Reading the interface between a minibinder and a RES/Xre antitoxin

The binder covers a patch of helices and loops where nonpolar side chains lie among charged ones. The target is a type II RES/Xre antitoxin from Azospirillaceae, possibly a single domain of it. Every structure here is predicted, and every outcome is computed from those structures rather than measured.

Target sequence: MGRAAARLGGDSAFSTPIRIPADLVRLVTSGFPLASVEALCRTTLSVEELHRLVIPKRTLAHRKARGEPLSPEESDRALRIARIAALADDVFADVGAATQWLRRPTRALDGRAPLDLLASEAGAAIVEDLLMRIAHGIAA

Starting binder sequence: GEESAADEFIRLVEKFRADPSSAGGKKERFRELYEALYVNPTPESRAEVERLLAERAKNDPNYDPELDEELIYLSYEAHYNKTMRAIERAEQ

Folding the sequences together gives this model.
Amino acid sequence: MGRAAARLGGDSAFSTPIRIPADLVRLVTSGFPLASVEALCRTTLSVEELHRLVIPKRTLAHRKARGEPLSPEESDRALRIARIAALADDVFADVGAATQWLRRPTRALDGRAPLDLLASEAGAAIVEDLLMRIAHGIAA
Amino acid sequence: GEESAADEFIRLVEKFRADPSSAGGKKERFRELYEALYVNPTPESRAEVERLLAERAKNDPNYDPELDEELIYLSYEAHYNKTMRAIERAEQ
């Protein structure tokens, strides 16, 4: 659980301690600090992926110029990606394998990469289900 | 009769997750199974996967073997990595 918060910058980015998943959910309503965007780029997404999946480039520049946090919708996208990336780490138990899988076109997703489905909550639910099936696949 | 590479792999996953310190000298065998099942699949291991898919298809007319095949290979990778991580932590 702290793995999702760490991808968003943890105590370095958030002034309020994040101890449980509900702490992050509450922070979505207030909007994540822009430091979370920087952390997500360091830990999880390329700059291109960030602008495609979380916040467009022009919008981010506007937020920076005005000292504004992410919107609740943008924060929800960031949280979704951080949570799924952390889950993939847990399932594959290897950061390289998880990173590669998230970007690998896959038959289960009609040739799309799992990361590309994270643009929506419905897509994230599909990816999460797929990760659970992989975790429980051929072994007990 | 004879235990297949996939069956042995699964058995070792279950054993080493329940007791990572039990790996001992079987760690190398476990790596060899992973090599034969996933990294460089042998004709025998590929045939075994195909038999598994065929058996699963008998029980489900809506079964998608291409999807399940992909998930099987991903599951080999996931379980291997997680089991090796547990073994390595126990060795510290």

The 92-residue binder begins with its fourth helix against the target, while F9 and I10 of its first helix touch target I138. Each variant is made from the incumbent, the best design so far, and compared with it. All mutations are in the binder.

What happens with F to I at position 9, R to L at position 56 and N to Y at position 81?

Result: The variant is a poorer predicted binder. Position 9 loses target I138, as does binder I10, and position 56 loses a faint contact with target G137. Y81 keeps target D94 but trades A93 for A97. Looser packing around I138 may matter, though no single mutation can be blamed.

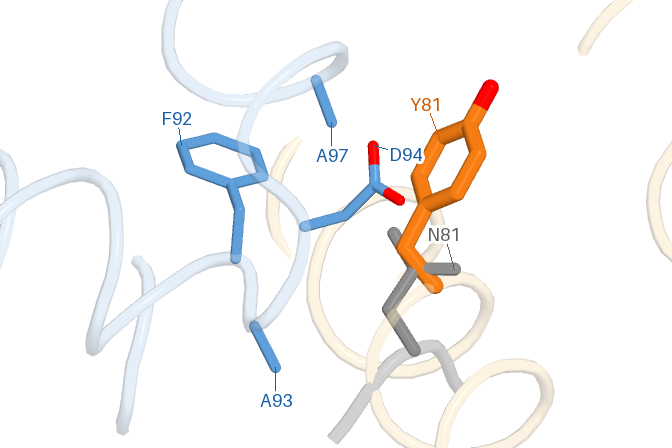
N to Y at position 81 with target F92, A93, D94 and A97; in the close-ups, old side chains are gray, new ones orange and target residues blue. Only one of the repeated predictions is pictured each time, with dashes for its possible hydrogen bonds; only those that persist from model to model count as bonds in the text.

How does S to M at position 75, in the fourth helix, fare?

Result: It is predicted to destabilize the complex. Serine hydrogen-bonds to the backbone of target I134 and I138. Methionine lies against I134 and G137 but has no hydroxyl, so the lost bonds are a likely cost.

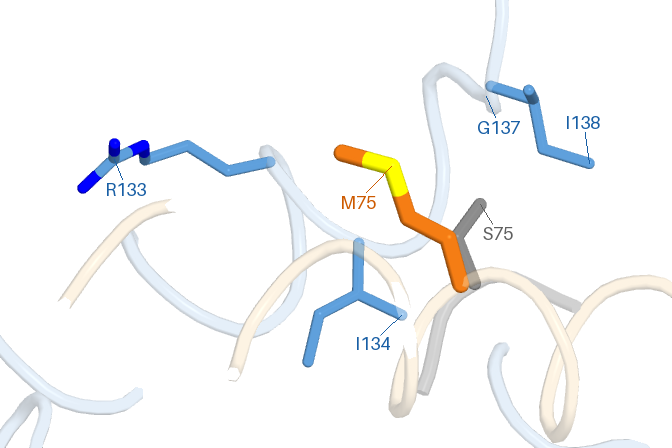
S to M at position 75 with target R133, I134, G137 and I138.

What about H to N at position 79, one turn farther along?

Result: The predicted effect is positive. Asparagine keeps histidine's hydrogen bond to the backbone of target A135 and adds contact with I138, while binder S75 gains a bond to the target's G137 backbone. The fit appears closer, and this variant becomes the incumbent.

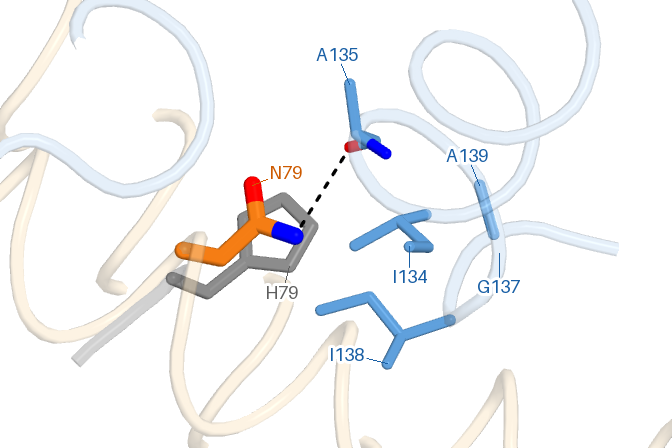
H to N at position 79 with target I134, A135, G137, I138 and A139.

What follows from N to F at position 79?

Result: The mutation is predicted to stabilize the complex and is carried forward. Phenylalanine gives up the hydrogen bond but rests against target A135, I138 and A139, suggesting that covering this nonpolar patch is worth more. Elsewhere, binder D68 gains a salt bridge to target R133, while binder E70 loses some hydrogen bonds.

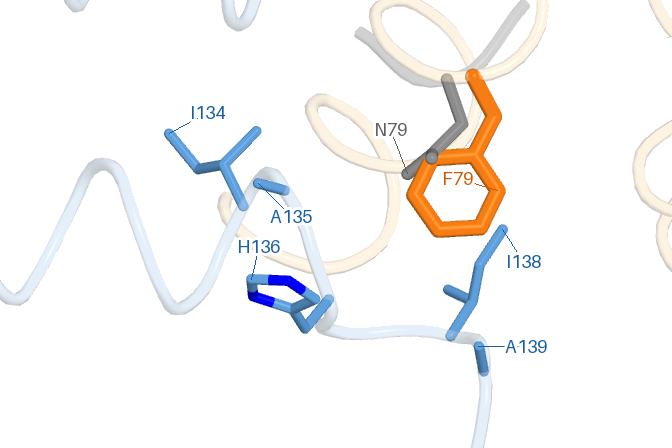
N to F at position 79 with target I134, A135, H136, I138 and A139.

How does the complex respond to D to Y at position 64, in a loop?

Result: The predicted effect is negative. Aspartate forms a salt bridge with target R107, whereas tyrosine finds no lasting partner. Binder E66 loses its bridge to R107 too, so this arginine seems to favor acidic neighbors.

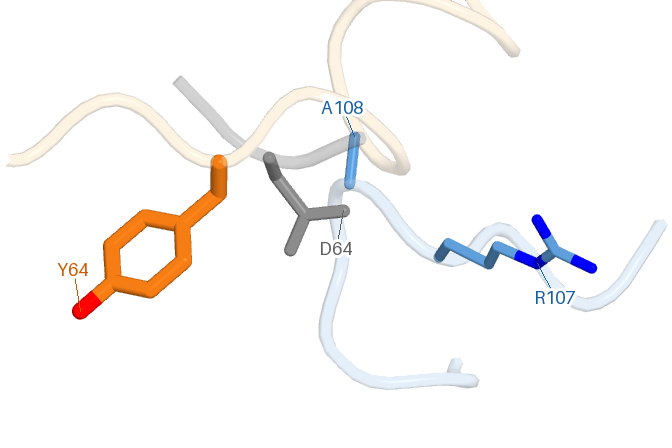
D to Y at position 64 with target R107 and A108.

What comes of D to Y at position 68, L to R at position 74 and R to K at position 85?

Result: Together they are predicted to destabilize the complex. Y68 gives up the salt bridge to target R133. R74 keeps leucine's contacts with target F92, W101 and I134 but brings positive charge near R104. K85 loses a hydrogen bond to the target's A93 backbone. Any of these could contribute.

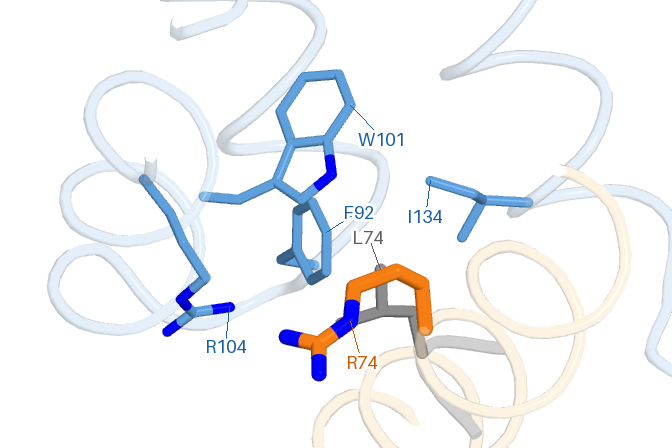
L to R at position 74 with target F92, W101, R104 and I134.

What does A to Y at position 5, in the first helix, do?

Result: This variant is a far poorer predicted binder. Neither residue has a consistent contact with the target. Binder E70 loses a salt bridge to target R104, but the contacts do not explain so large a drop.

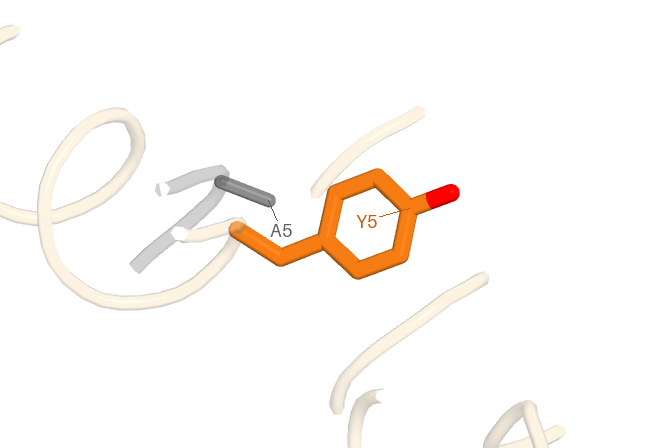
A to Y at position 5, with no target residue near enough to be drawn.

How does N to T at position 81 compare?

Result: Its predicted effect is negative. Threonine exchanges contact with target A93 for a hydrogen bond to the F92 backbone. Binder E77 replaces E70 as the partner of target R104, and binder F9 loses target I138. The new bond apparently does not offset the wider rearrangement.

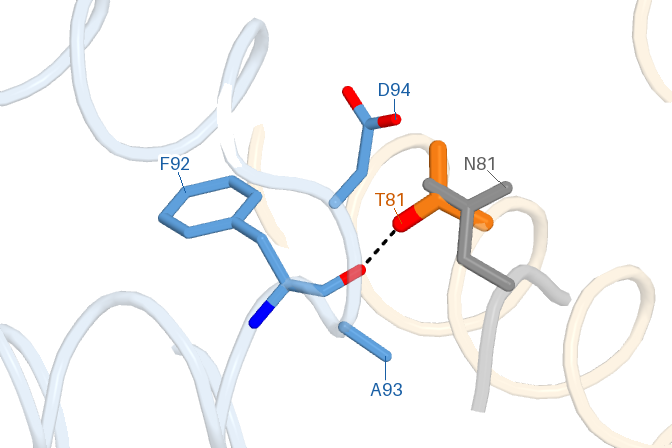
N to T at position 81 with target F92, A93 and D94.

What is the effect of F to Q at position 79?

Result: It is predicted to destabilize the complex greatly. Like asparagine earlier, glutamine bonds to the target's A135 backbone and touches I138, but phenylalanine's packing against A135 and A139 is gone. This supports the inference that nonpolar coverage outweighs that bond.

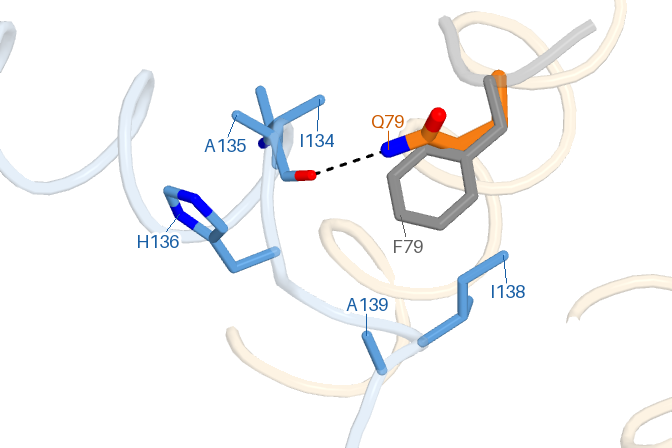
F to Q at position 79 with target I134, A135, H136, I138 and A139.

What happens with L to A at position 67, L to N at position 74 and R to K at position 85?

Result: The variant is a better predicted binder and becomes the incumbent with all three mutations. A67 keeps target A108 and trades L130 for R107. N74 keeps target F92 and I134 but loses W101, and K85 only grazes target A93. Binder E70 gains packing on target T106 and R107 and a bond to the R107 backbone, although binder D68 loses its bridge to R133. The loop may sit more snugly, but this variant alone cannot apportion credit.

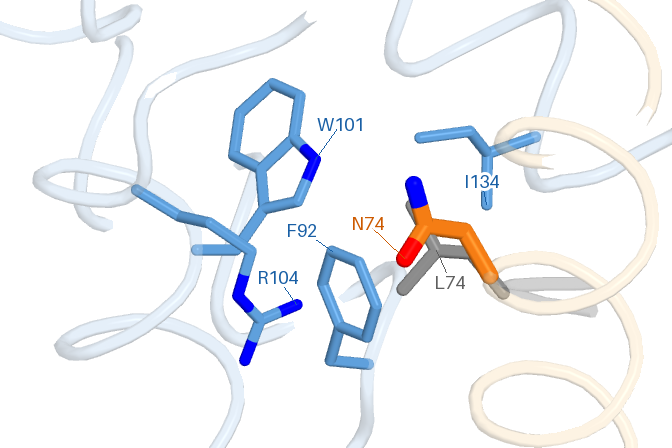
L to N at position 74 with target F92, W101, R104 and I134.

What if A to L at position 67 restores the original residue?

Result: The predicted effect is negative. Both residues touch target R107 and A108, but with leucine, binder D64 loses its salt bridge to R107 and binder E66 its packing there. Alanine is thus preferred in this setting, perhaps because it lets the acidic residues approach.

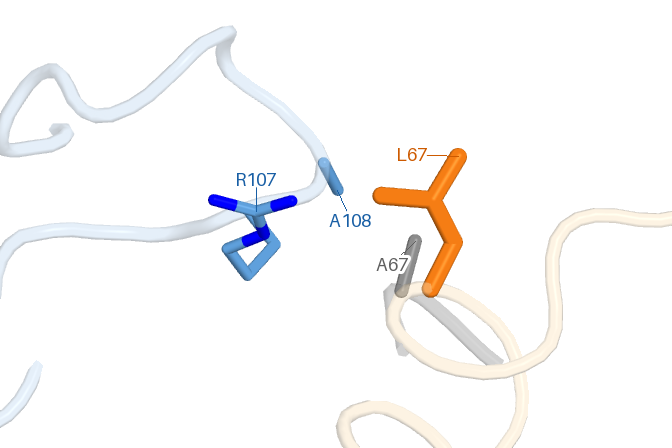
A to L at position 67 with target R107 and A108.

How does E to Y at position 70 turn out?

Result: The variant is a much poorer predicted binder. Glutamate hydrogen-bonds to the backbone of target R107 and A108. Tyrosine instead bonds to target W101 and touches T106, A108 and L130. A carboxylate suits exposed backbone amides, and the ring's contacts seem a poor replacement.

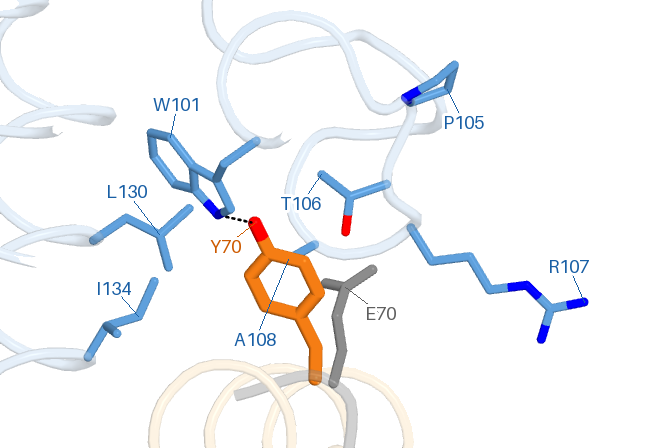
E to Y at position 70 with target W101, P105, T106, R107, A108, L130 and I134.

What about A to V at position 67, A to V at position 78 and K to Y at position 82?

Result: The predicted effect is strongly negative. The complex cannot be modelled reliably, so the new contacts are unknown. In the incumbent, A67 meets target R107 and A108, A78 meets V91 and F92, and K82 pairs with D90. Crowding and a lost charge pair are plausible but unproven causes.

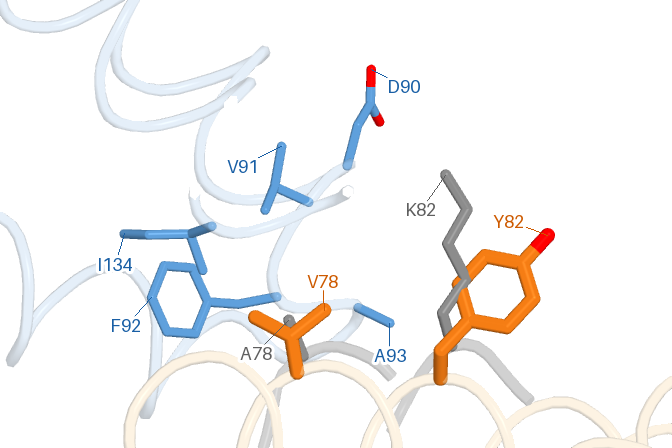
A to V at position 78 and K to Y at position 82 with target D90, V91, F92, A93 and I134.

What does E to R at position 14, in the first helix, bring?

Result: The predicted effect is about neutral, and the incumbent stays. Glutamate has no regular target partner and arginine only brushes target A139, so charge probably matters little here.

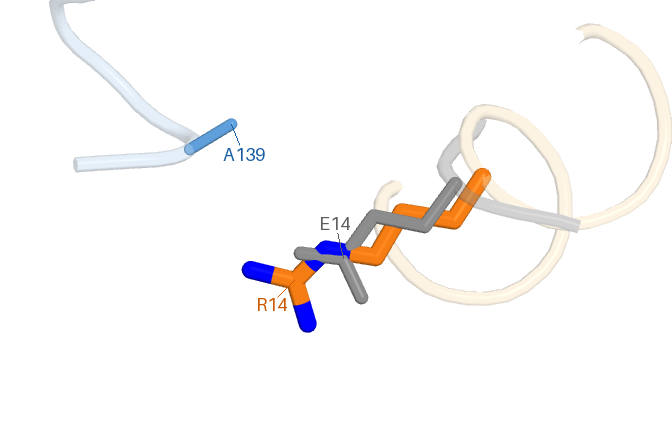
E to R at position 14 with target A139.

What follows from E to D at position 70, L to E at position 71 and K to E at position 82?

Result: The combination is predicted to destabilize the complex. The shorter D70 forms a salt bridge with target R107 but loses the backbone bonds. E71 leaves target R133 and I134 for L130, and E82 gives up the bridge to target D90. Their separate costs are unknown.

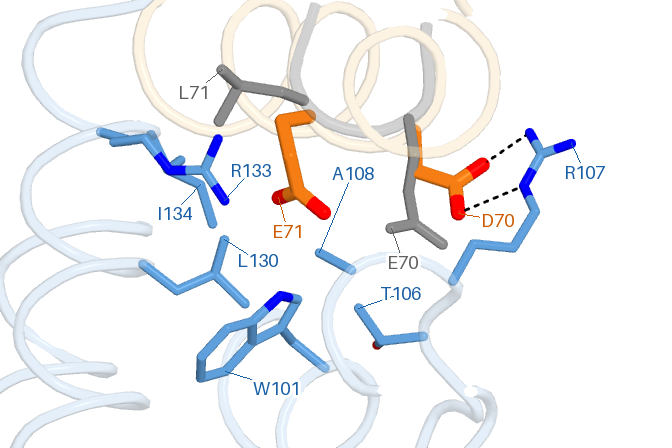
L to E at position 71 and E to D at position 70 with target W101, T106, R107, A108, L130, R133 and I134.

How does K to Q at position 82 fare?

Result: Predicted binding is essentially unchanged, so lysine stays. Glutamine keeps contact with target A93 and replaces the D90 salt bridge with a hydrogen bond to the V91 backbone, apparently an even exchange.

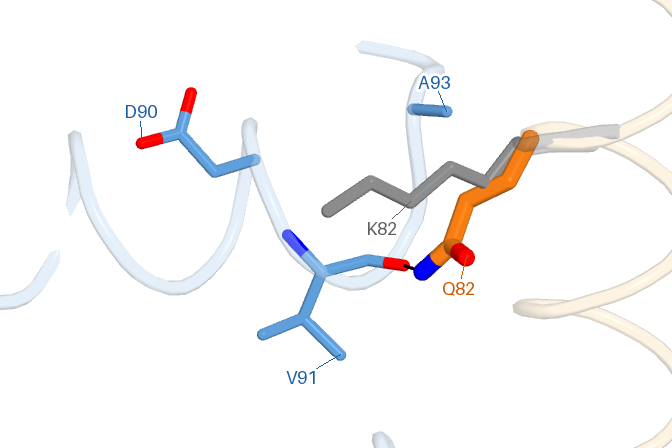
K to Q at position 82 with target D90, V91 and A93.

The best design carries A67, N74, F79 and K85. It is a far better predicted binder than the start, with a confidently modelled interface.

Final binder sequence: GEESAADEFIRLVEKFRADPSSAGGKKERFRELYEALYVNPTPESRAEVERLLAERAKNDPNYDPEADEELIYNSYEAFYNKTMKAIERAEQ

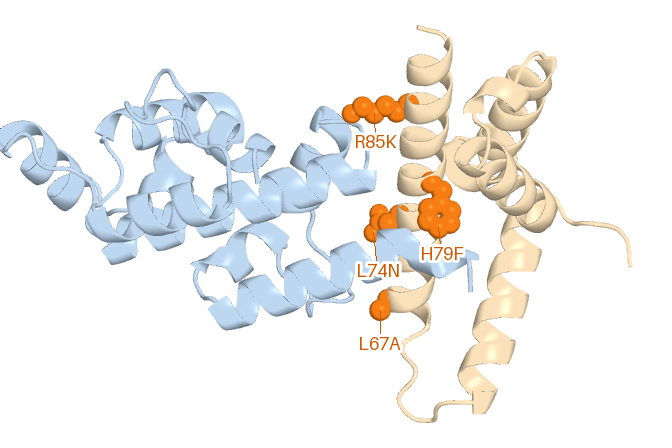
The whole final complex, with the target pale blue, the binder pale orange and side chains that differ from the start as orange spheres.

Against this target, the predictions favor a helix anchored at two sites. At target A135, I138 and A139, they favor phenylalanine at binder position 79, with S75 bonding to the nearby backbone and F9 and I10 helping to cover I138. At the target's T106 to A108 loop, they favor glutamate at binder position 70 for backbone bonds, aspartate at 64 for R107, and a small residue at 67.

Binder L71, N74, A78 and N81 cover target I134 and the stretch from V91 to A93, though only N81 is tested alone, and it fares better than threonine. Position 82 accepts lysine or glutamine, and position 14 either charge. The predictions argue against tyrosine at 5, 64 or 70, leucine at 67, methionine at 75 and a polar replacement for F79.